# Fitting a helical minibinder to an NlpC/P60 domain

A surface that mixes aromatic rings, small hydroxyl groups and lysines poses an awkward chemical problem. Covering the rings sheds water favorably, but covering their polar neighbors can cost energy unless they receive new partners. A 71-residue minibinder faced such a site on an NlpC/P60 domain-containing protein from an unclassified Psychromonas. All structures and binding outcomes here were computed, and none was measured in an assay.

Target sequence: MNHLFIILSLLLLVGCASQPKSSVPSSSVKKSSSTLNTDKQAMGEDALLFSLLRNEFNDWRGTPYRLGGENKQGVDCSAFVQQVMRNSINIKLPRTTETQSKQGYLVYKDQLKVGDLVFFKTGWKARHVGIYMGNNQFMHASTSKGVITSSLNNVYWKKKYWQAKRIID

Starting binder sequence: SYEEQVAKNVREMKEFNQEDLKDVLAANPKDRRVMIEVYLEHQKVLYQMVKDPKLKEVVIEFMEELRKIAQ

Predicted starting complex, target first:
Amino acid sequence: MNHLFIILSLLLLVGCASQPKSSVPSSSVKKSSSTLNTDKQAMGEDALLFSLLRNEFNDWRGTPYRLGGENKQGVDCSAFVQQVMRNSINIKLPRTTETQSKQGYLVYKDQLKVGDLVFFKTGWKARHVGIYMGNNQFMHASTSKGVITSSLNNVYWKKKYWQAKRIID
Amino acid sequence: SYEEQVAKNVREMKEFNQEDLKDVLAANPKDRRVMIEVYLEHQKVLYQMVKDPKLKEVVIEFMEELRKIAQ
Repeated sequence: MNHLFIILSLLLLVGCASQPKSSVPSSSVKKSSSTLNTDKQAMGEDALLFSLLRNEFNDWRGTPYRLGGENKQGVDCSAFVQQVMRNSINIKLPRTTETQSKQGYLVYKDQLKVGDLVFFKTGWKARHVGIYMGNNQFMHASTSKGVITSSLNNVYWKKKYWQAKRIID
Repeated sequence: SYEEQVAKNVREMKEFNQEDLKDVLAANPKDRRVMIEVYLEHQKVLYQMVKDPKLKEVVIEFMEELRKIAQ
């Protein structure tokens, strides 16, 4: 076991964890006229992105969690994110939470936008990933509830929050 | 060696579990119950993922400790 075999990274493939269900609250933005055309286009693009991601969520909702799962019979956290981003906006992500956490660029929590990836440290060498949906909500494959939305303000997810990455420009 | 690496992983996992326990015990009772519910679910997944019996035992011991606090 000296130098050639390190299967210790097996735990790095674990990272998916469950969270209780939460509703997706709506968000409203009211703007004055001074930047109207630019703000109007940006709001339209955000609304389209949200709609595409929400359609994927509705298609996957309730899919049970399965470690290593990649389909509607069972999916893990990173496979769900991978499938959603590919199907909704044609962005190809790597398969694991670890490799997904290295994509894009770092975003501060107070600067989150719809479509950002949110990452959590759920245990020893265990990571979890979801997709931010606005209003402190994220969608993910929960180990106990399957595909659901959860709140970043939930005491568990708040404590376990690690970082966010933006992969959509 | 394999045995040395398992011993290292056991120590690291126990240290991580101790930090989680501090968070659980510092929380008010309502938040504590929410946190424990999620921790237990994550431990079930971790149990499936780790192969060595000594690591599985650490997972089981932590789950039992969490259940006692939840009573």

In the starting model, the binder's first helix ran from target Trp124, on a loop, to target Lys159 and Lys160. Its second helix crossed the target's Val155 and Tyr156 and continued past Ser144 and Thr143 toward Leu67. Each candidate carried several binder mutations and was compared with the template, meaning the best design up to that point.

## Around the target's tryptophan loop

The first candidate combined p.Glu12Arg in the first helix with p.Val50Leu and p.Lys51Gln in a loop, and its predicted engagement of the target waned sharply. Binder Glu12 had hydrogen-bonded to target Trp124. The candidate could not be placed reliably, so the fate of that bond was unknown, and the starting design remained the template.

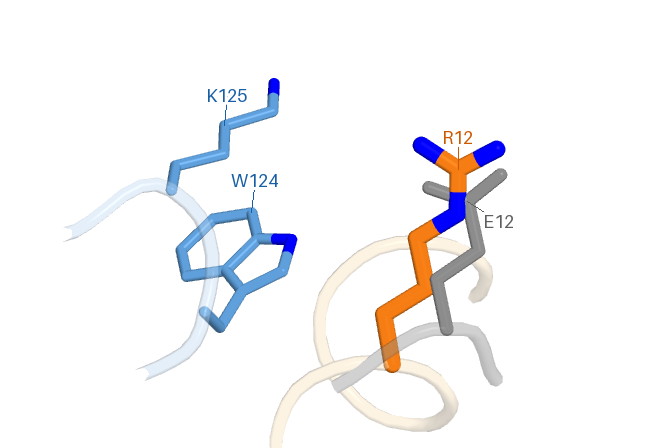
The p.Glu12Arg mutation is shown by target Trp124 and Lys125, with the old side chain gray, the new one orange and target residues blue. In every panel, a dashed line is a polar contact in that particular model; the text counts only contacts that most of the models share.

Setting p.Glu12Ile, p.Asp20Phe and p.Met35Ile against the template gave the template a large advantage in predicted binding. No trustworthy pose emerged. The hydrophobic replacements in the first helix could offer neither the hydrogen bond to target Trp124 nor the salt bridge to target Lys160, while the third mutation reshaped a second-helix residue that had rested on target Val155.

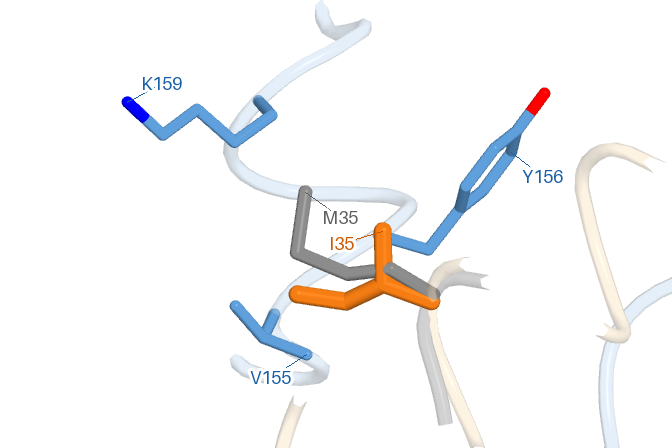
The p.Met35Ile mutation appears near target Val155, Tyr156 and Lys159, with the candidate laid onto the earlier pose.

With p.Glu12Gln and p.Lys51Glu, affinity was expected to decrease. Glutamine kept the shape of binder Glu12 without its charge, and the loop mutation reversed a charge that had no lasting target partner. The placement was again too uncertain to explain the loss.

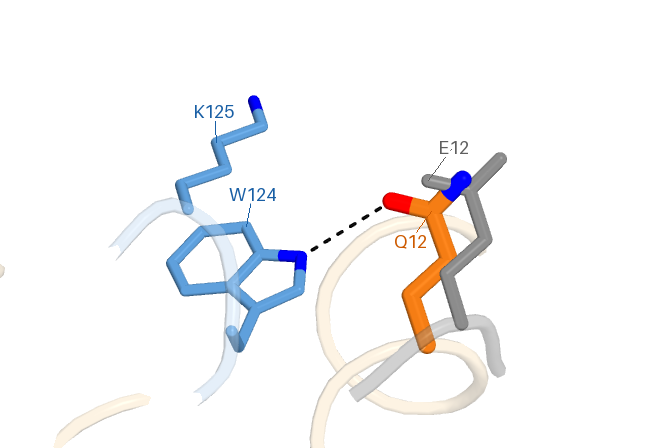
The p.Glu12Gln mutation is drawn beside target Trp124 and Lys125.

According to the structural model, p.Asn9Asp, p.Val38Glu and p.Met49Lys greatly increased binding, and this candidate became the template. In the first helix, Asp9 stayed against target Trp124 and added a salt bridge to target Lys125. In the second, Glu38 still lay on target Tyr156 but also hydrogen-bonded to target Ser144, while Lys49 kept target Leu67 and let go of target Leu13. Binder Glu41 and His42 also picked up target Thr143. Adding polar partners while preserving aromatic contacts plausibly helped, though no single mutation could be credited.

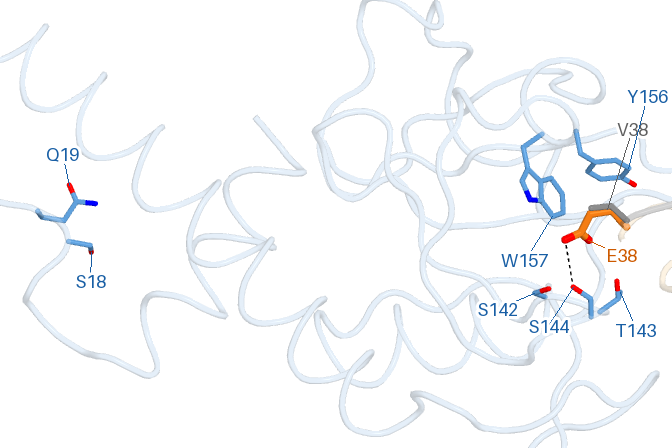
The p.Val38Glu mutation is shown among target residues including Thr143, Ser144 and Tyr156.

Modelled engagement by the p.Asp9Glu, p.Glu12Arg and p.Asp23Leu candidate fell steeply. Along the first helix, Glu9 retained the bridge to target Lys125, and Arg12, like the template's glutamate, only grazed that loop. Leu23 still touched target Lys159 but could not pair with its charge. Losing two acids and adding a positive charge near lysines may have been the problem.

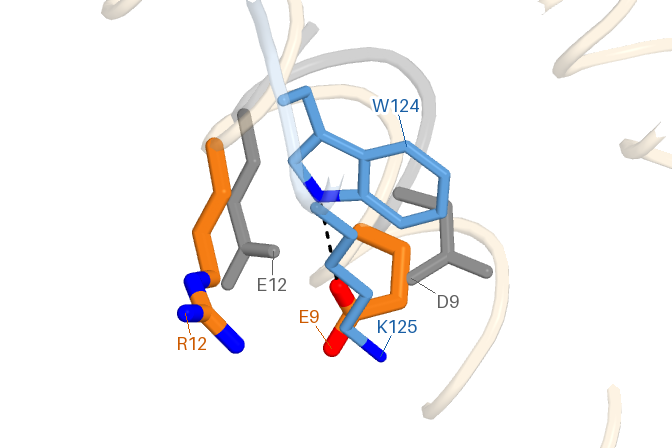
The p.Asp9Glu and p.Glu12Arg mutations appear with target Trp124 and Lys125.

## The second helix across the target's Tyr156

Comparing p.Met35Leu, p.Glu37Gln and p.Tyr39Phe with the template produced a tie in predicted binding, and these second-helix mutations were not kept. Binder Leu35 reached target Tyr156 as well as Val155, and position 37 stayed peripheral. Binder Phe39 preserved the contacts with target Tyr156 and Lys160, suggesting that the lost hydroxyl had contributed little.

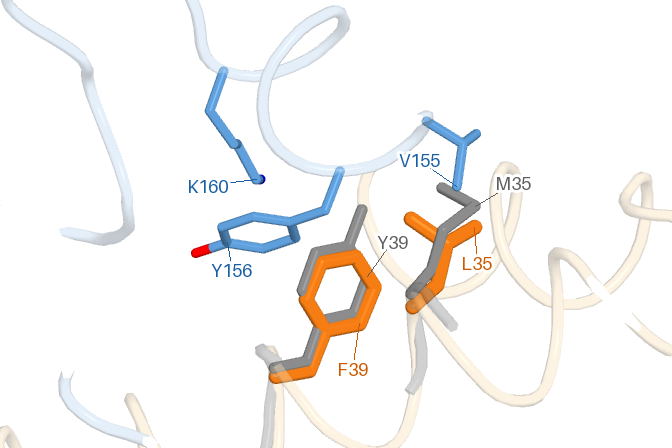
The p.Tyr39Phe and p.Met35Leu mutations are drawn with target Val155, Tyr156 and Lys160.

Given p.Glu12Asn, p.Met35Ile and p.Glu41Asp, affinity was predicted to drop substantially. Binder Asn12 settled against target Trp124, but the shorter Asp41 lost target Thr143, keeping only Ser144. Binder positions 31, 34 and 35 all came away from target Val155, and the bridge to target Lys125 disappeared. Such scattered losses suggested a shift in how the helices sat.

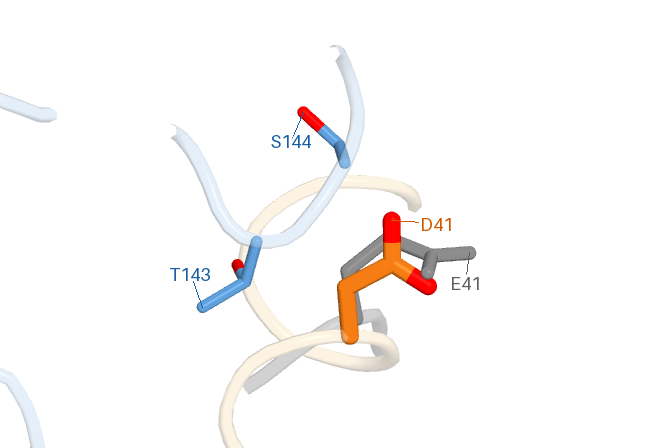
The p.Glu41Asp mutation is shown next to target Thr143 and Ser144.

In the model, p.Asp9Tyr, p.His42Ser and p.Lys49Phe greatly decreased binding. Binder His42 had touched target Thr122 and hydrogen-bonded to target Thr143 and Tyr156, whereas the small serine scarcely reached the latter two. Binder Tyr9 gave up the bridge to target Lys125, and Phe49 remained on target Leu67. An underfilled center was one plausible cause.

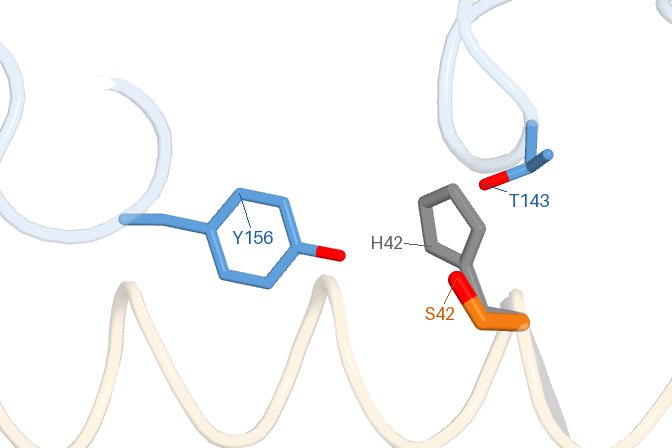
The p.His42Ser mutation appears by target Thr143 and Tyr156, with the old binder laid onto the new pose.

For p.Asp9Met, p.Phe16Gln and p.His42Leu, computed engagement persisted about unchanged, and the template stayed. Binder Leu42 traded histidine's hydrogen bonds for packing alone, against target Thr122 and Ala126. In the first helix, Met9 lost the salt bridge and Gln16 lost target Thr122. New bridges from binder Glu37 and Glu38 to target Lys145 may have compensated.

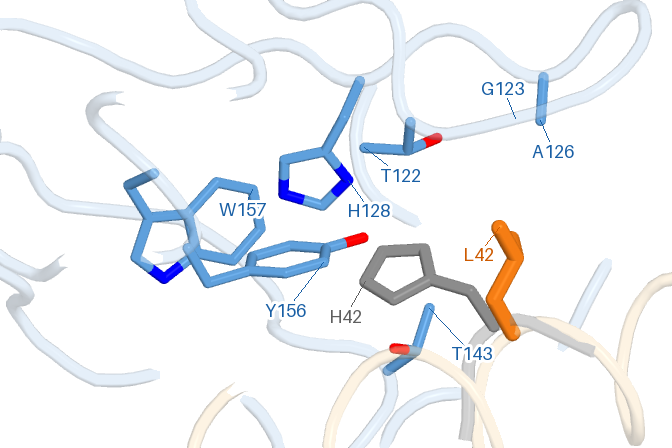
The p.His42Leu mutation is drawn among target residues including Thr122, Ala126, Thr143 and Tyr156.

Weighed against the template, p.Val6Leu with p.Tyr39Ile had the advantage in predicted binding, and both were carried forward. Position 6 in the first helix had no stable target contact before or after. Binder Ile39 kept target Tyr156 but released Lys160, and binder His42 lost its hydrogen bond to that tyrosine. Meanwhile, Val50 in the binder's loop and Leu55 in its third helix met target Trp124, perhaps reflecting a better overall seating.

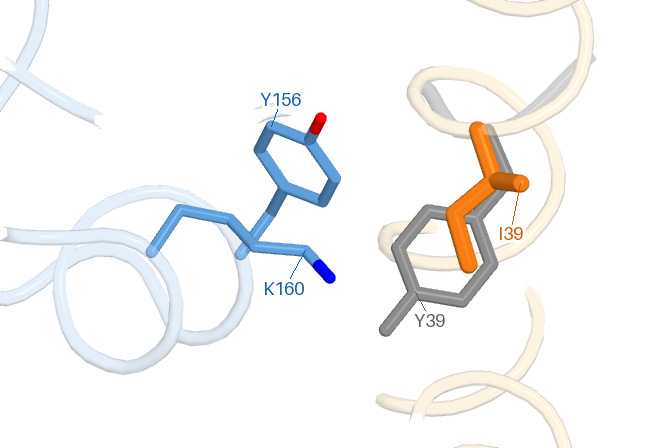
The p.Tyr39Ile mutation is shown with target Tyr156 and Lys160.

## The target's hydroxyl groups at Tyr65, Thr143 and Ser144

With p.Asp23Glu and p.Val45Glu, affinity was expected to decline. Binder Glu23 preserved the bridge to target Lys159. On the second helix, Val45 had nestled among target Tyr65, Leu67 and Thr143. Glutamate gained a hydrogen bond to that tyrosine but left the threonine, which also lost its contact with binder Glu41 and its hydrogen bond to binder His42. The new bond apparently did not repay the disruption.

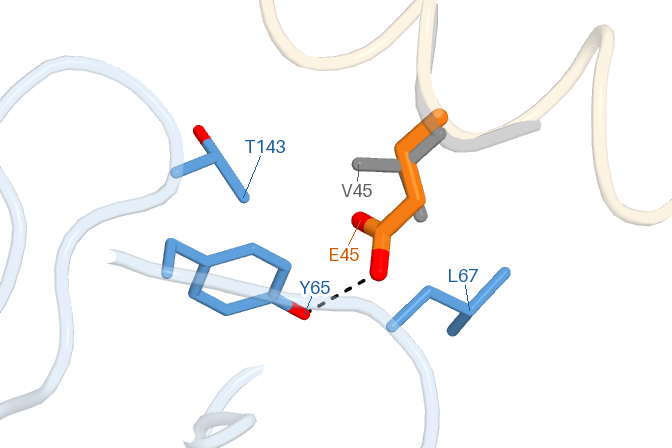
The p.Val45Glu mutation appears beside target Tyr65, Leu67 and Thr143.

The model indicated that p.Glu12Thr and p.Glu38Asp weakened binding severely. Although binder Thr12 hydrogen-bonded to target Trp124, Asp38 in the second helix lost the bond to target Ser144, plausibly because it was one carbon shorter. Binder His42 also switched its hydrogen bond from target Thr143 to Tyr156, as it had in the previous candidate.

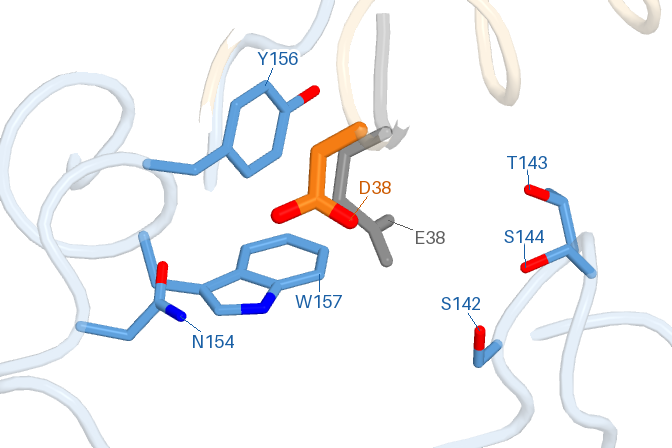
The p.Glu38Asp mutation is drawn among target residues including Thr143, Ser144 and Tyr156.

Predicted engagement by the p.Glu41Leu and p.Val45Gln candidate dropped sharply. Binder Leu41 retained only target Ser144, and binder Gln45 only target Tyr65. Both had left target Thr143, adding to the impression that a close fit around this threonine mattered.

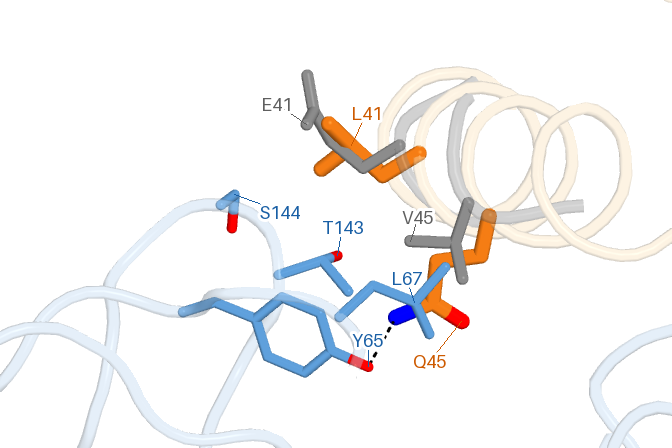
The p.Val45Gln and p.Glu41Leu mutations are shown with target Tyr65, Leu67, Thr143 and Ser144.

## The target's lysine-bearing helix and the interface rim

Between the p.Glu12Asp, p.Asp31Ile and p.Met35Lys candidate and the template, predicted binding strongly favored the template. Both second-helix replacements stayed on target Val155, and binder Lys35 hydrogen-bonded to its backbone. Binder Asp12 remained marginal. Elsewhere, binder Asp23 lost its bridge to target Lys159 and binder Val50 left target Trp124, though neither loss was clearly the cause.

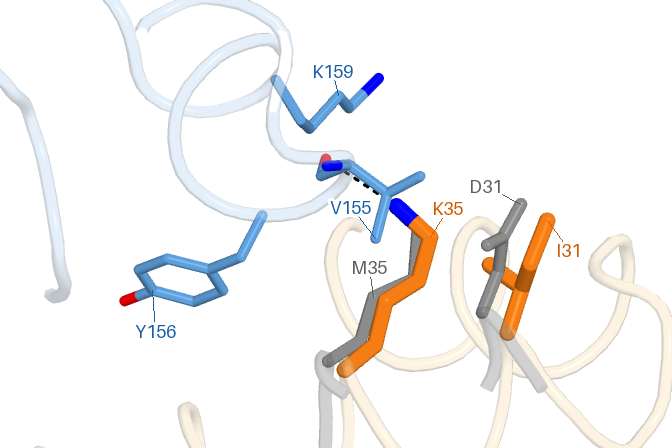
The p.Met35Lys and p.Asp31Ile mutations appear near target Val155, Tyr156 and Lys159.

Following p.Asp20Gln and p.Asp23Tyr, affinity was predicted to decrease. These first-helix acids had formed salt bridges with target Lys160 and Lys159, respectively. Their replacements touched and hydrogen-bonded to the same lysines, but neutral partners seemed an incomplete substitute for opposite charges.

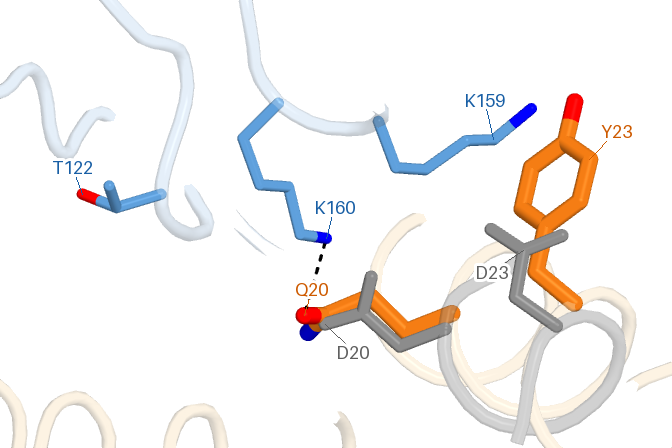
The p.Asp20Gln and p.Asp23Tyr mutations are drawn with target Thr122, Lys159 and Lys160.

According to the model, p.Met35Lys and p.Ile39Thr left binding essentially unaffected, and neither was adopted. Binder Lys35 again bonded to the backbone of target Val155, while binder Thr39 merely brushed target Tyr156. The bridge to target Lys159 vanished here too, so neither that loss nor Lys35 alone readily explained the steep decline of the earlier candidate that shared them.

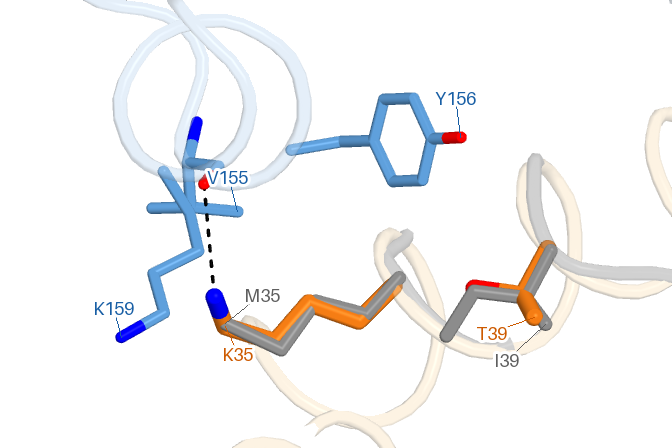
The p.Met35Lys and p.Ile39Thr mutations are shown beside target Val155, Tyr156 and Lys159.

With p.Met13Ile, p.Asp31Phe and p.His42Ile, modelled engagement waned greatly. Ile13 in the first helix stayed on target Trp124, but binder Ile42 lost target Tyr156 and the hydrogen bond to target Thr143. Binder positions 31, 34 and 35 lifted off target Val155, and the bridge to target Lys125 broke. New hydrogen bonds from binder Glu12 and Glu38 apparently could not make up the difference.

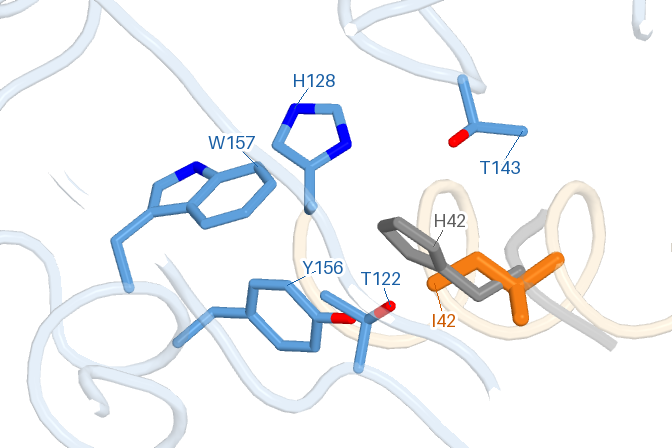
The p.His42Ile mutation appears among target residues including Thr122, Thr143 and Tyr156.

Matching p.Lys49Met and p.Lys68Glu against the template yielded a draw in predicted binding, so the template stood. Methionine lay on target Leu67 as lysine had, suggesting that either flexible chain could serve at the end of the second helix. Position 68 in the third helix had no persistent target partner in either form.

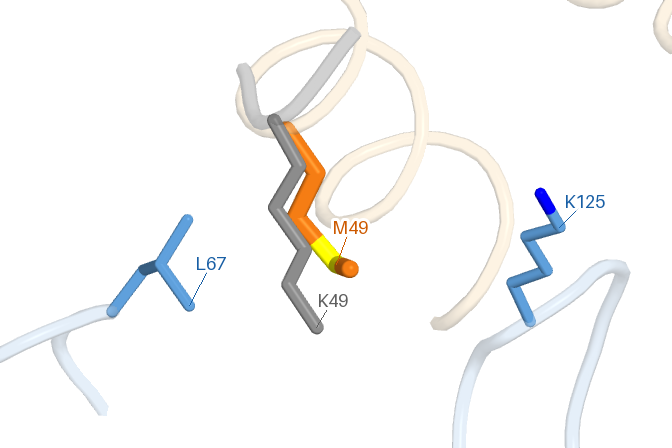
The p.Lys49Met mutation is drawn with target Leu67 and Lys125.

Given p.Phe16Glu, p.Asp20Met and p.Gln48Lys, affinity was expected to fall. In the first helix, the Phe16 ring had spanned target Lys121 through Trp124, whereas glutamate held only the tryptophan, adding a bond to its backbone. Binder Met20 touched target Lys160 without a salt bridge, and position 48 in the second helix lost a faint contact with target Leu67. Reduced loop coverage and lost charge pairing could both have contributed.

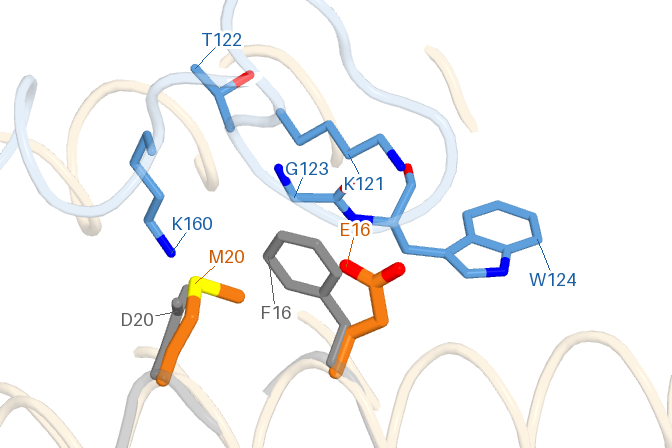
The p.Phe16Glu and p.Asp20Met mutations are shown with target Lys121 through Trp124 and Lys160.

## The whole interface

The best design carried p.Val6Leu, p.Asn9Asp, p.Val38Glu, p.Tyr39Ile and p.Met49Lys. Its predicted binding was far better than that of the starting design, and its interface was modelled with confidence.

Final binder sequence: SYEEQLAKDVREMKEFNQEDLKDVLAANPKDRRVMIEEILEHQKVLYQKVKDPKLKEVVIEFMEELRKIAQ

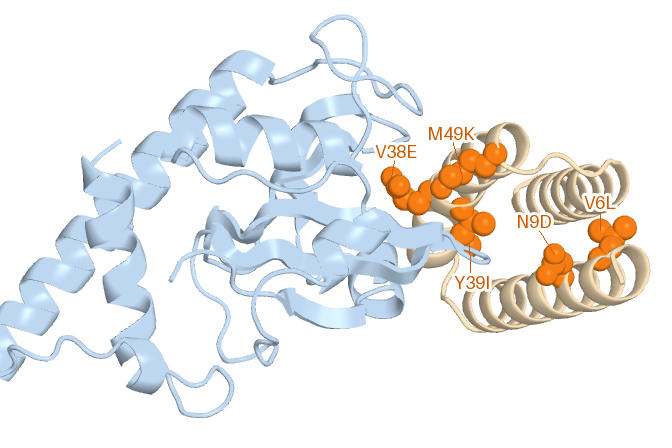
The final complex is shown with the target pale blue, the binder pale orange and side chains that differ from the start as orange spheres.

The predictions favored hydrophobic cover for the target's Trp124 loop, supplied by binder Met13, Phe16, Val50 and Leu55. They also favored acids at binder positions 9, 20 and 23, facing target Lys125, Lys160 and Lys159, although the first and last of those bridges could be lost in a tie. Every candidate that replaced binder Glu12 fared worse, but it was never mutated alone, and its sparse contacts did not explain the pattern.

Along the second helix, the preferred arrangement had a glutamate at 38 long enough to reach target Ser144, with Glu41, His42 and a compact, nonpolar Val45 gathered around target Thr143. Leucine at 42 was tolerated in one combination. Binder positions 31, 34 and 35 covered target Val155, and positions 35, 39 and 49 each accepted more than one kind of side chain.

Because mutations came in groups, these preferences remained inferences. On that footing, the predictions argued against shortening the binder's side chains at 38, 41 or 42, placing a long polar residue at 45, stripping the acids opposite the target's lysines, or gaining a hydrogen bond at the expense of the packing around it.